The binder covered a mixed surface on its target, a NIPSNAP domain-containing protein from Chloroflexota: a helix bearing both acidic and hydrophobic side chains, a long loop, and part of a beta sheet. The binder, a miniprotein of 93 residues, met this surface mainly with its first helix and first two strands.

Target sequence: MFLIRRSFKIQQGKAREAAEIITQIGRGYESLDQRRPVRVYLSGTTVPGPADTVYMEWTEEALMSAYREGNEAPDWLLDLFGKLEKIQISTEIEFFEMYSGQ

Starting binder sequence: MRFSRREIWRRLKEIEKLADKALEEVDFSEYDEVNVLANPNSDGTATVFIIVKDDDGPDGDLVFVLTFPLDTDLPTIAASLRAFILEIRRRRQ

Structure prediction before any mutation:
Amino acid sequence: MFLIRRSFKIQQGKAREAAEIITQIGRGYESLDQRRPVRVYLSGTTVPGPADTVYMEWTEEALMSAYREGNEAPDWLLDLFGKLEKIQISTEIEFFEMYSGQ
Amino acid sequence: MRFSRREIWRRLKEIEKLADKALEEVDFSEYDEVNVLANPNSDGTATVFIIVKDDDGPDGDLVFVLTFPLDTDLPTIAASLRAFILEIRRRRQ
């Protein structure tokens, strides 16, 4: 089991707007059956952490690209990415193997 | 060169196909799994991750990384991926 985290650095003061768009992107991926359930996190406002940063996380049983054969990006999903890109400074992706040693 | 979001999707799909083709040309049958991931970076480059899974190996999964400008012509990307994958295989012998 793997955890995938994409982090987004957002323009100052726009983290909640970005989180809304990122959540819609996550629901879009879920509705297309292209990702397992997505979770979105904010930090640096009501909790300690990096300001103006939003996280999207999901799990997969195998590491699979969003760009793999069989996945399509409909126009409404591309439009959401377009909205996000107007307020996004940068994005990074991280991969984790979930540790199960108890 | 600047790519639209749609062009990025199409180009990354092509890059992954080229990497998969290069992997088919090299014998990784001794490993449990070899996977390809491509990711677009904010700076106009793309990164290809080659993940070699070896459940019996001392190091577990190994990740190899190749980064190049997203606007690099596809034949150059294909040649770079082929050379990179051959180097990965050579290191594992």
């Amino acid at each position: 089991m793997f955890l995938i985290r994409r982090s987004f650095k957002i323009q100052q003061g726009k983290a909640r707007e970005a989180a809304e768009i990122i959540t819609q992107i996550g629901r879009g991926y879920e509705s297309l059956d292209q990702r397992r359930p997505v979770r979105v996190y904010l930090s640096g406002t009501t909790v300690p952490g990096p300001a103006d940063t939003v996280y999207m996380e999901w799990t997969e049983e195998a590491l699979m690209s969003a760009y793999r054969e069989g996945n399509e990006a409909p126009d409404w999903l591309l439009d959401l990415f377009g909205k996000l890109e107007k307020i996004q400074i940068s994005t990074e992706i991280e991969f984790f193997e979930m540790y199960s040693g108890q | 060169m600047r790519f639209s979001r749609r062009e990025i999707w199409r180009r990354l799909k092509e890059i992954e196909k080229l990497a998969d083709k290069a992997l088919e040309e090299v014998d990784f049958s001794e490993y449990d799994e070899v996977n390809v991931l491509a990711n677009p970076n904010s700076d106009g480059t793309a990164t290809v991750f080659i993940i070699v899974k070896d459940d019996d190996g001392p190091d577990g999964d190994l990740v190899f990384v190749l980064t190049f400008p997203l606007d690099t012509d596809l034949p150059t990307i294909a040649a770079s991926l082929r050379a990179f994958i051959l180097e990965i295989r050579r290191r594992r012998q």

Structures and outcomes alike came from a predictive model, not from an assay. Each candidate carried one swap and was compared with the working design, the best sequence up to that point.

W9Y, in the binder's first helix, was predicted to be damaging. The tryptophan had rested against target Y29, A66, Y67 and A73, and with tyrosine the model could not place the binder reliably. The smaller ring probably covered this patch less well.

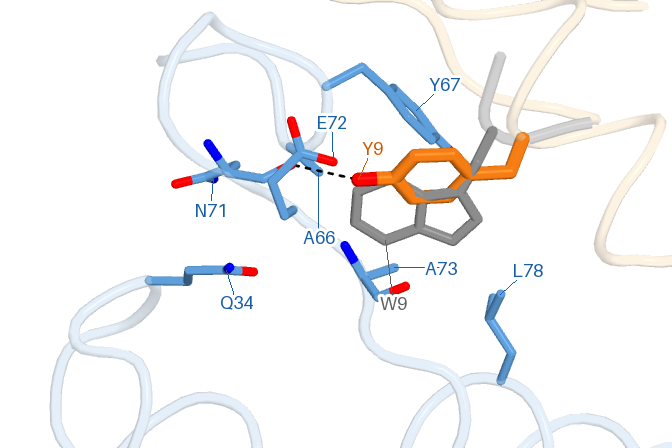
W9Y beside target A66, Y67, A73 and L78, with the old side chain gray, the new one orange and target residues blue. Each close-up shows one of several predicted models, with close polar atoms joined by dashes; only those that persist from model to model count as bonds in the text.

R6I, a turn earlier in the helix, reduced predicted binding. The arginine had formed a salt bridge with target D75 while lying against L78. Isoleucine cannot pair with an acid, which may explain the loss, although the modelled complex was too uncertain to show new contacts.

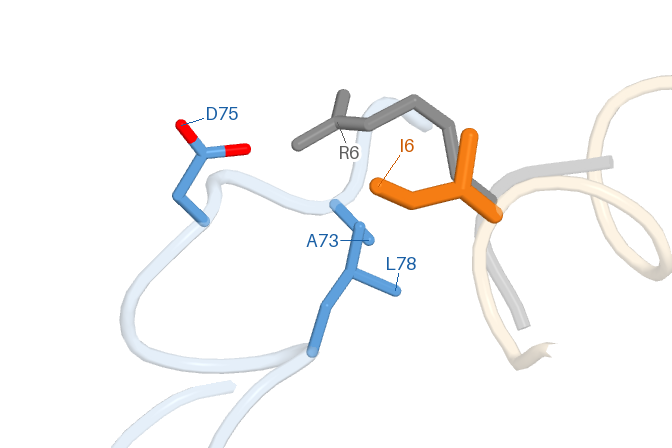
R6I with target A73, D75 and L78.

R5K, at the neighboring position, was predicted to be tolerated. Lysine kept the arginine's contacts with target L78 and F81 but lost those with E85, including a salt bridge, while binder W9 exchanged target Y29 for N71. The bridge seemed to contribute little. The starting sequence remained the working design.

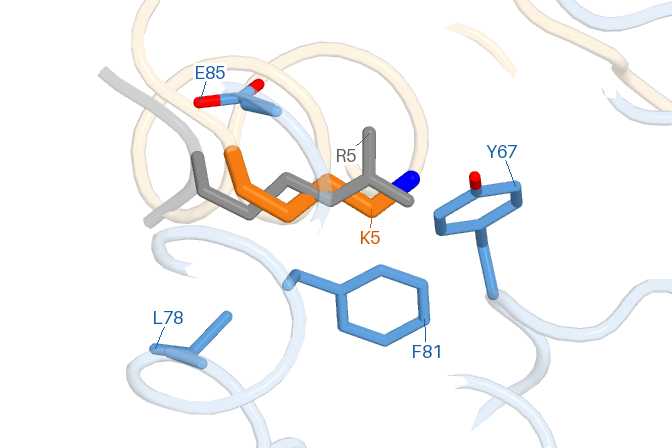
R5K with target L78, F81 and E85.

With E16Q, farther along the helix, predicted binding was improved. Glutamine preserved the hydrogen bond to target S65 and also settled against S65 and Y67. A neutral amide is cheaper to withdraw from water than a carboxylate, which may have allowed the closer fit. Elsewhere, binder K13 and K53 gained salt bridges to target E72 and E97, respectively, while W9 lost target Y29 and A66, and K13 lost its bond to the backbone of target Y67. The swap was carried forward.

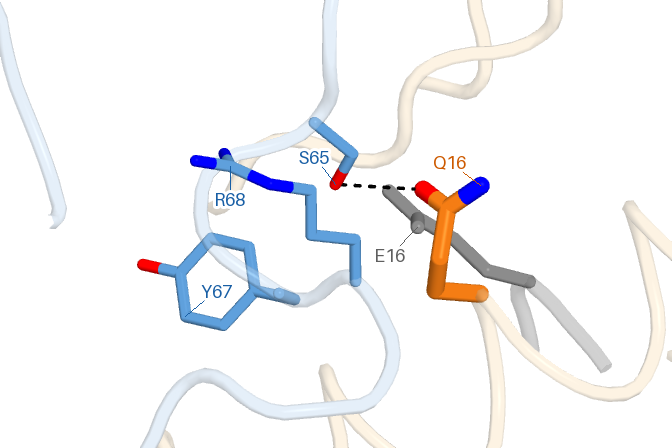
E16Q with target S65, Y67 and R68.

L12M, in the same helix, left predicted binding unchanged. Both side chains leaned on target Y67, suggesting that either could supply the nonpolar surface this ring needed. Leucine stayed.

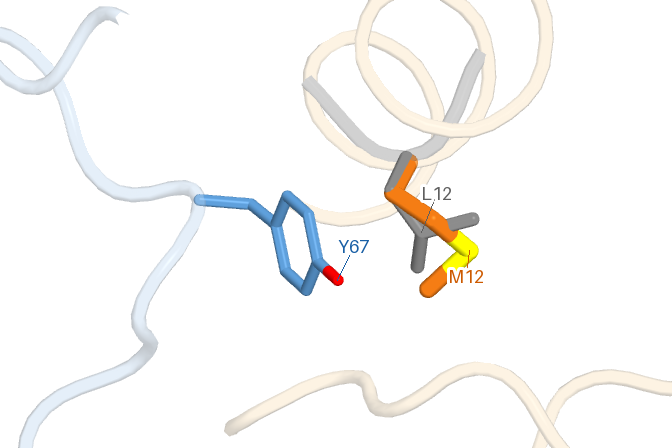
L12M with target Y67.

R5K, now tried alongside Q16, again made no appreciable difference to predicted binding. This time lysine touched target F81 and E85 but gave up L78 and the salt bridge to E85. That ion pair once more looked dispensable, and the swap was not adopted.

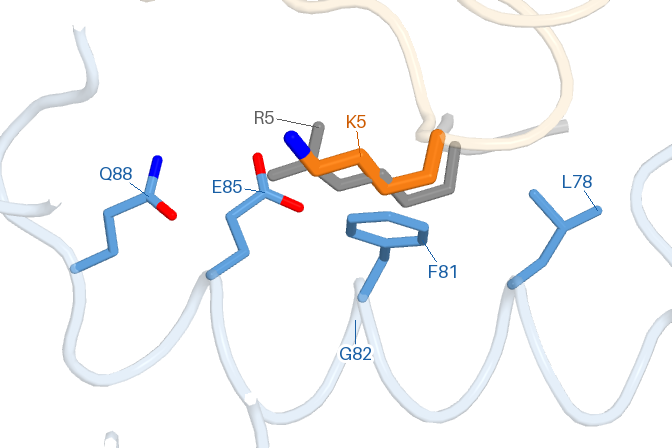
R5K with target L78, F81, E85 and Q88.

The candidate carrying N39D, in the binder's first strand, was predicted to bind more tightly. Asparagine had made a hydrogen bond to the target's R6 and touched its I93. Aspartate lost the I93 contact in this model but formed a salt bridge with the arginine. Adding a complementary charge with almost no change in shape was the likely benefit, and D39 joined Q16 in the working design.

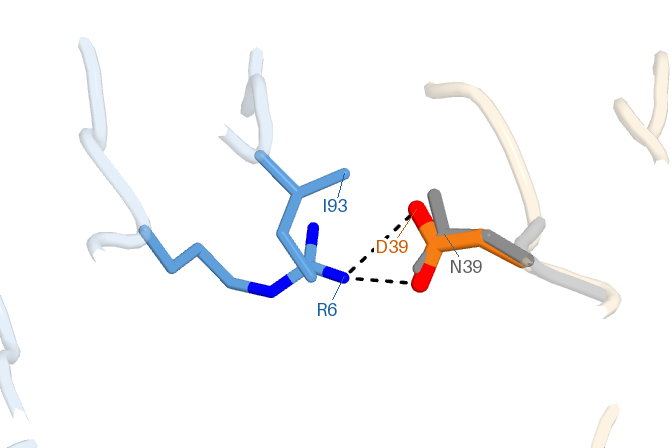
N39D with target R6 and I93.

K13L, back in the first helix, gave weaker predicted binding. Lysine had engaged the target loop in several ways, lying along Y67, donating hydrogen bonds to the backbone of R68 and N71, and pairing with E72. Leucine, which has no polar tip, merely rested on R68. Binder S42 also lost its hydrogen bond to the backbone of target T91, and binder I51 parted from target L63.

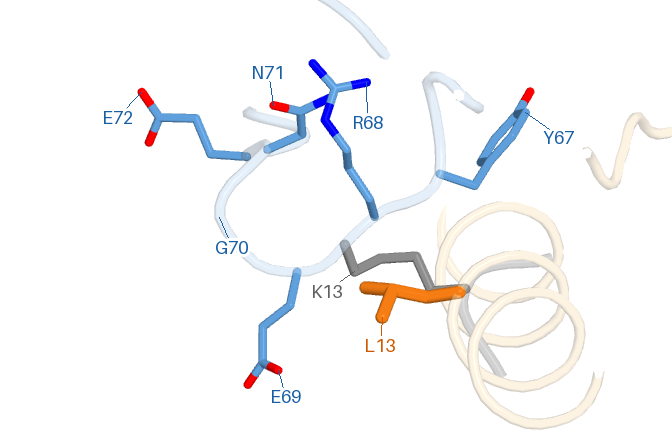
K13L with target Y67, R68, N71 and E72.

K13R was also predicted to be damaging. Arginine retained the salt bridge to target E72 and the bond to the N71 backbone, but neither the bond to R68 nor the contact with Y67. Positive charge alone appeared insufficient, perhaps because the broad guanidinium group fitted the loop less well than lysine's compact tip.

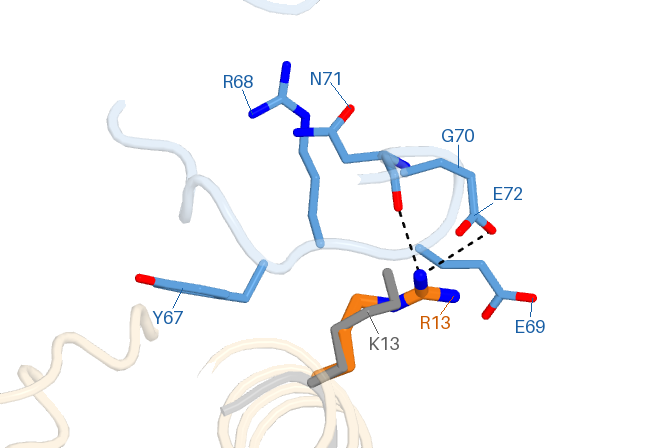
K13R with target Y67, R68, N71 and E72.

A38S, in the first strand, made the candidate less likely to bind, by the model. Alanine and serine both only grazed target S65 and Y67, so the local contacts did not explain the result. The salt bridge from binder K53 to target E97 disappeared, though its connection to the swap was unclear.

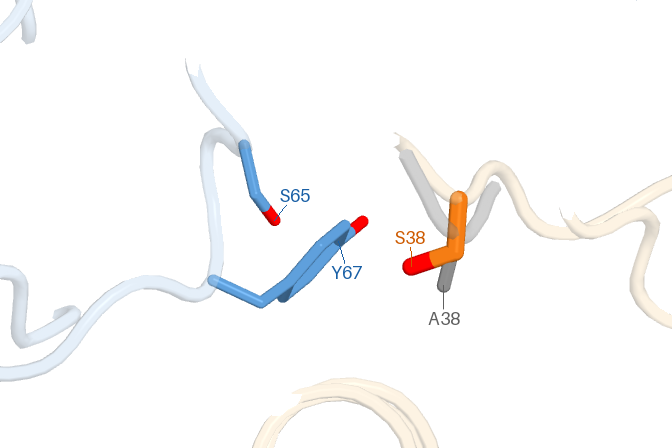
A38S with target S65 and Y67.

I51W, in the second strand, was predicted to be tolerated. Tryptophan maintained the isoleucine's contact with target L63 and reached F2 as well. The extra contact brought no evident gain, and the working design kept isoleucine.

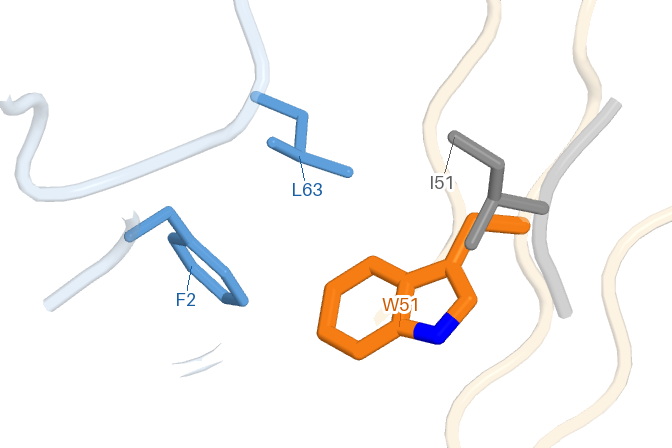
I51W with target F2 and L63.

After Q16N, in the first helix, predicted binding was much weaker. Asparagine still formed a hydrogen bond to target S65 and touched Y67, but no longer nestled against S65. Binder F49 and K53 also lost their respective contacts with target I93 and E97. Since the two amides differ by a single methylene, reach seemed to matter here along with neutrality.

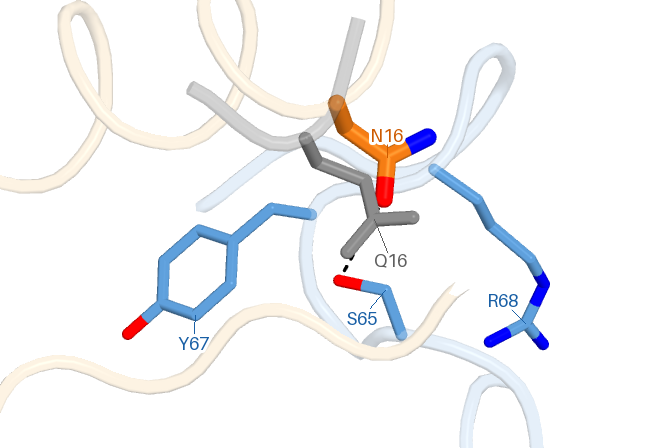
Q16N with target S65, Y67 and R68.

K53R, in the second strand, left predicted binding about where it was. Arginine preserved the salt bridge to target E97 and dropped the lysine's contact with F2. As with I51W, touching target F2 seemed to count for little. Lysine was retained.

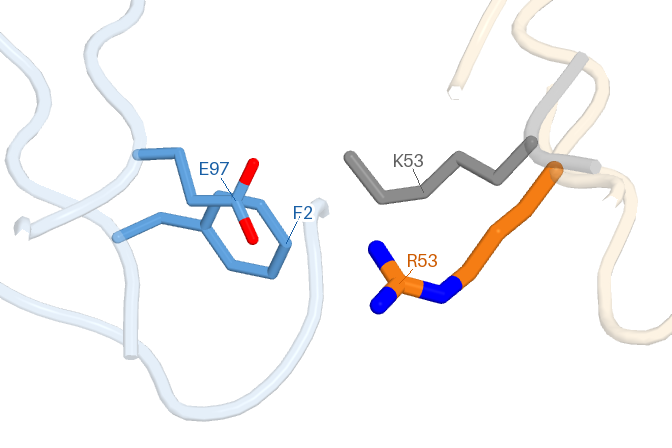
K53R with target F2 and E97.

W9L, in the first helix, was predicted to be severely damaging. In the working design the indole lay among target Y67, E72, A73 and L78, whereas the leucine candidate yielded no trustworthy arrangement of the two proteins. Together with W9Y, this suggested that the site needed tryptophan's broad face, for which neither a smaller ring nor a branched hydrocarbon could substitute.

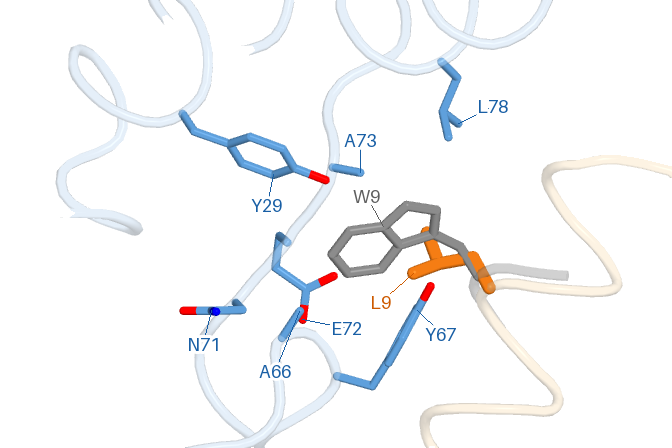
W9L with target Y29, Y67, E72, A73 and L78.

The K13W candidate was predicted to bind more weakly. Tryptophan only brushed target Y67, R68 and E69, replacing none of the lysine's backbone hydrogen bonds or its salt bridge to E72. Bulk apparently could not make up for a polar fit to the loop.

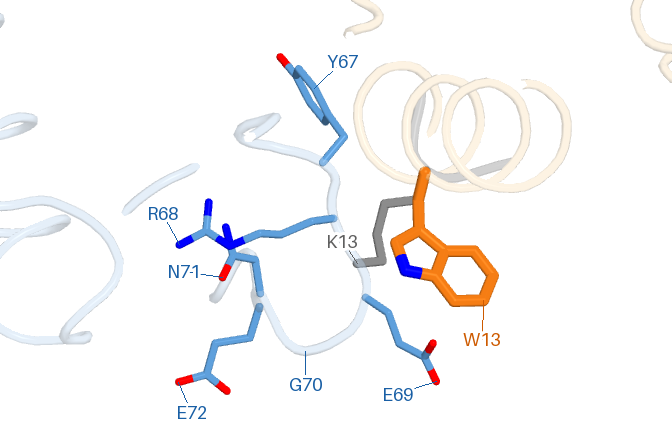
K13W with target Y67, R68, E69 and E72.

R5Y, near the start of the first helix, was predicted to be highly advantageous. Arginine had lain against target F81 and E85, forming a salt bridge with the latter. Tyrosine gave up the bridge but kept both neighbors, added packing and a hydrogen bond with target Q88, and made a backbone hydrogen bond with E85. A rigid ring with a polar tip plausibly suited this partly aromatic, partly polar patch better than the flexible chain of arginine or lysine.

Nearby, binder M1 reached target E85, binder R6 gained a salt bridge to target D79, and W9 recovered target Y29. Binder W9, L37 and F49 lost contact with target E72, L63 and I93, respectively. Y5 was taken into the working design.

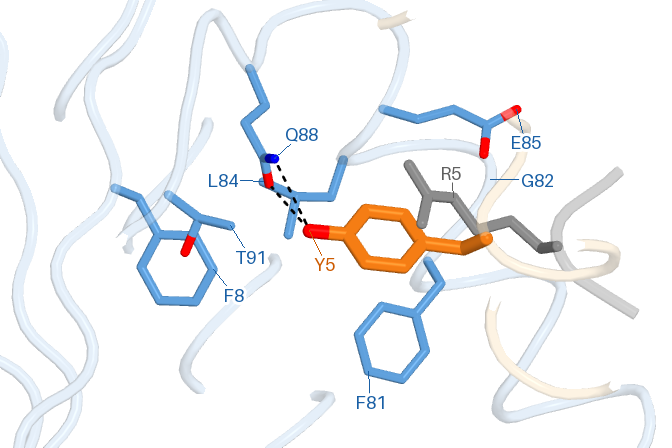
R5Y with target F81, E85 and Q88.

K13R, repeated with Y5 in place, greatly reduced predicted binding. Here arginine kept the hydrogen bonds to the backbone of target R68 and N71 but lost the E72 salt bridge and the Y67 contact, and binder M1 slipped away from target E85. Every replacement for K13 had sacrificed close packing against Y67 and at least one polar interaction, which suggested that lysine's value lay in providing them together.

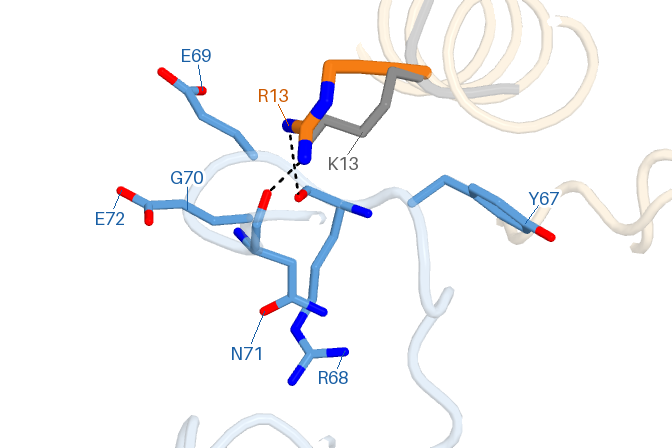
K13R with target Y67, R68, N71 and E72.

The best design overall was R5Y/E16Q/N39D. Its interface was modelled with confidence, and its predicted binding was far stronger than that of the starting sequence.

Final binder sequence: MRFSYREIWRRLKEIQKLADKALEEVDFSEYDEVNVLADPNSDGTATVFIIVKDDDGPDGDLVFVLTFPLDTDLPTIAASLRAFILEIRRRRQ

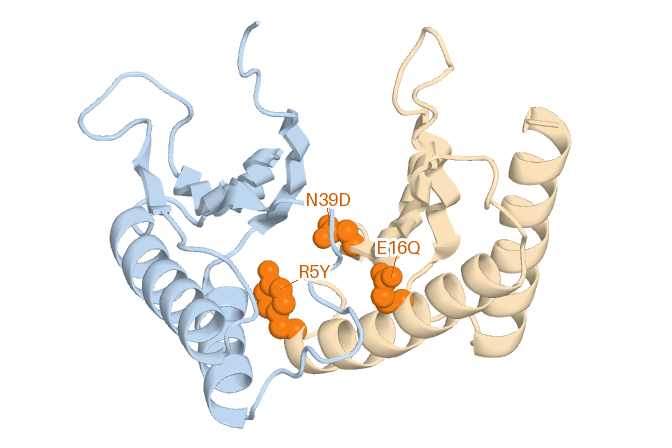
The whole final complex, with the target pale blue, the binder pale orange and the side chains changed by R5Y/E16Q/N39D as orange spheres.

Against this target, the predictions favored a binder whose first helix carried much of the interface. They called for tyrosine at position 5 against target F81, E85 and Q88, arginine at 6 facing target D75 and D79, and tryptophan at 9 among target Y29, Y67, A73 and L78. Along the target loop they preferred lysine at 13, able to join Y67, the backbone and E72 at once, and glutamine at 16, neutral and long enough to fit against S65 and Y67. On the first strand, aspartate at 39 complemented the target's R6.

Binder positions 12, 51 and 53 allowed some latitude, accepting another hydrophobic residue at the first two and another cation at the third. The changes to avoid, by the model, were shrinking W9, shortening Q16 or restoring its negative charge, trading binder R6 for a nonpolar residue, putting serine at 38, and replacing K13, even with arginine.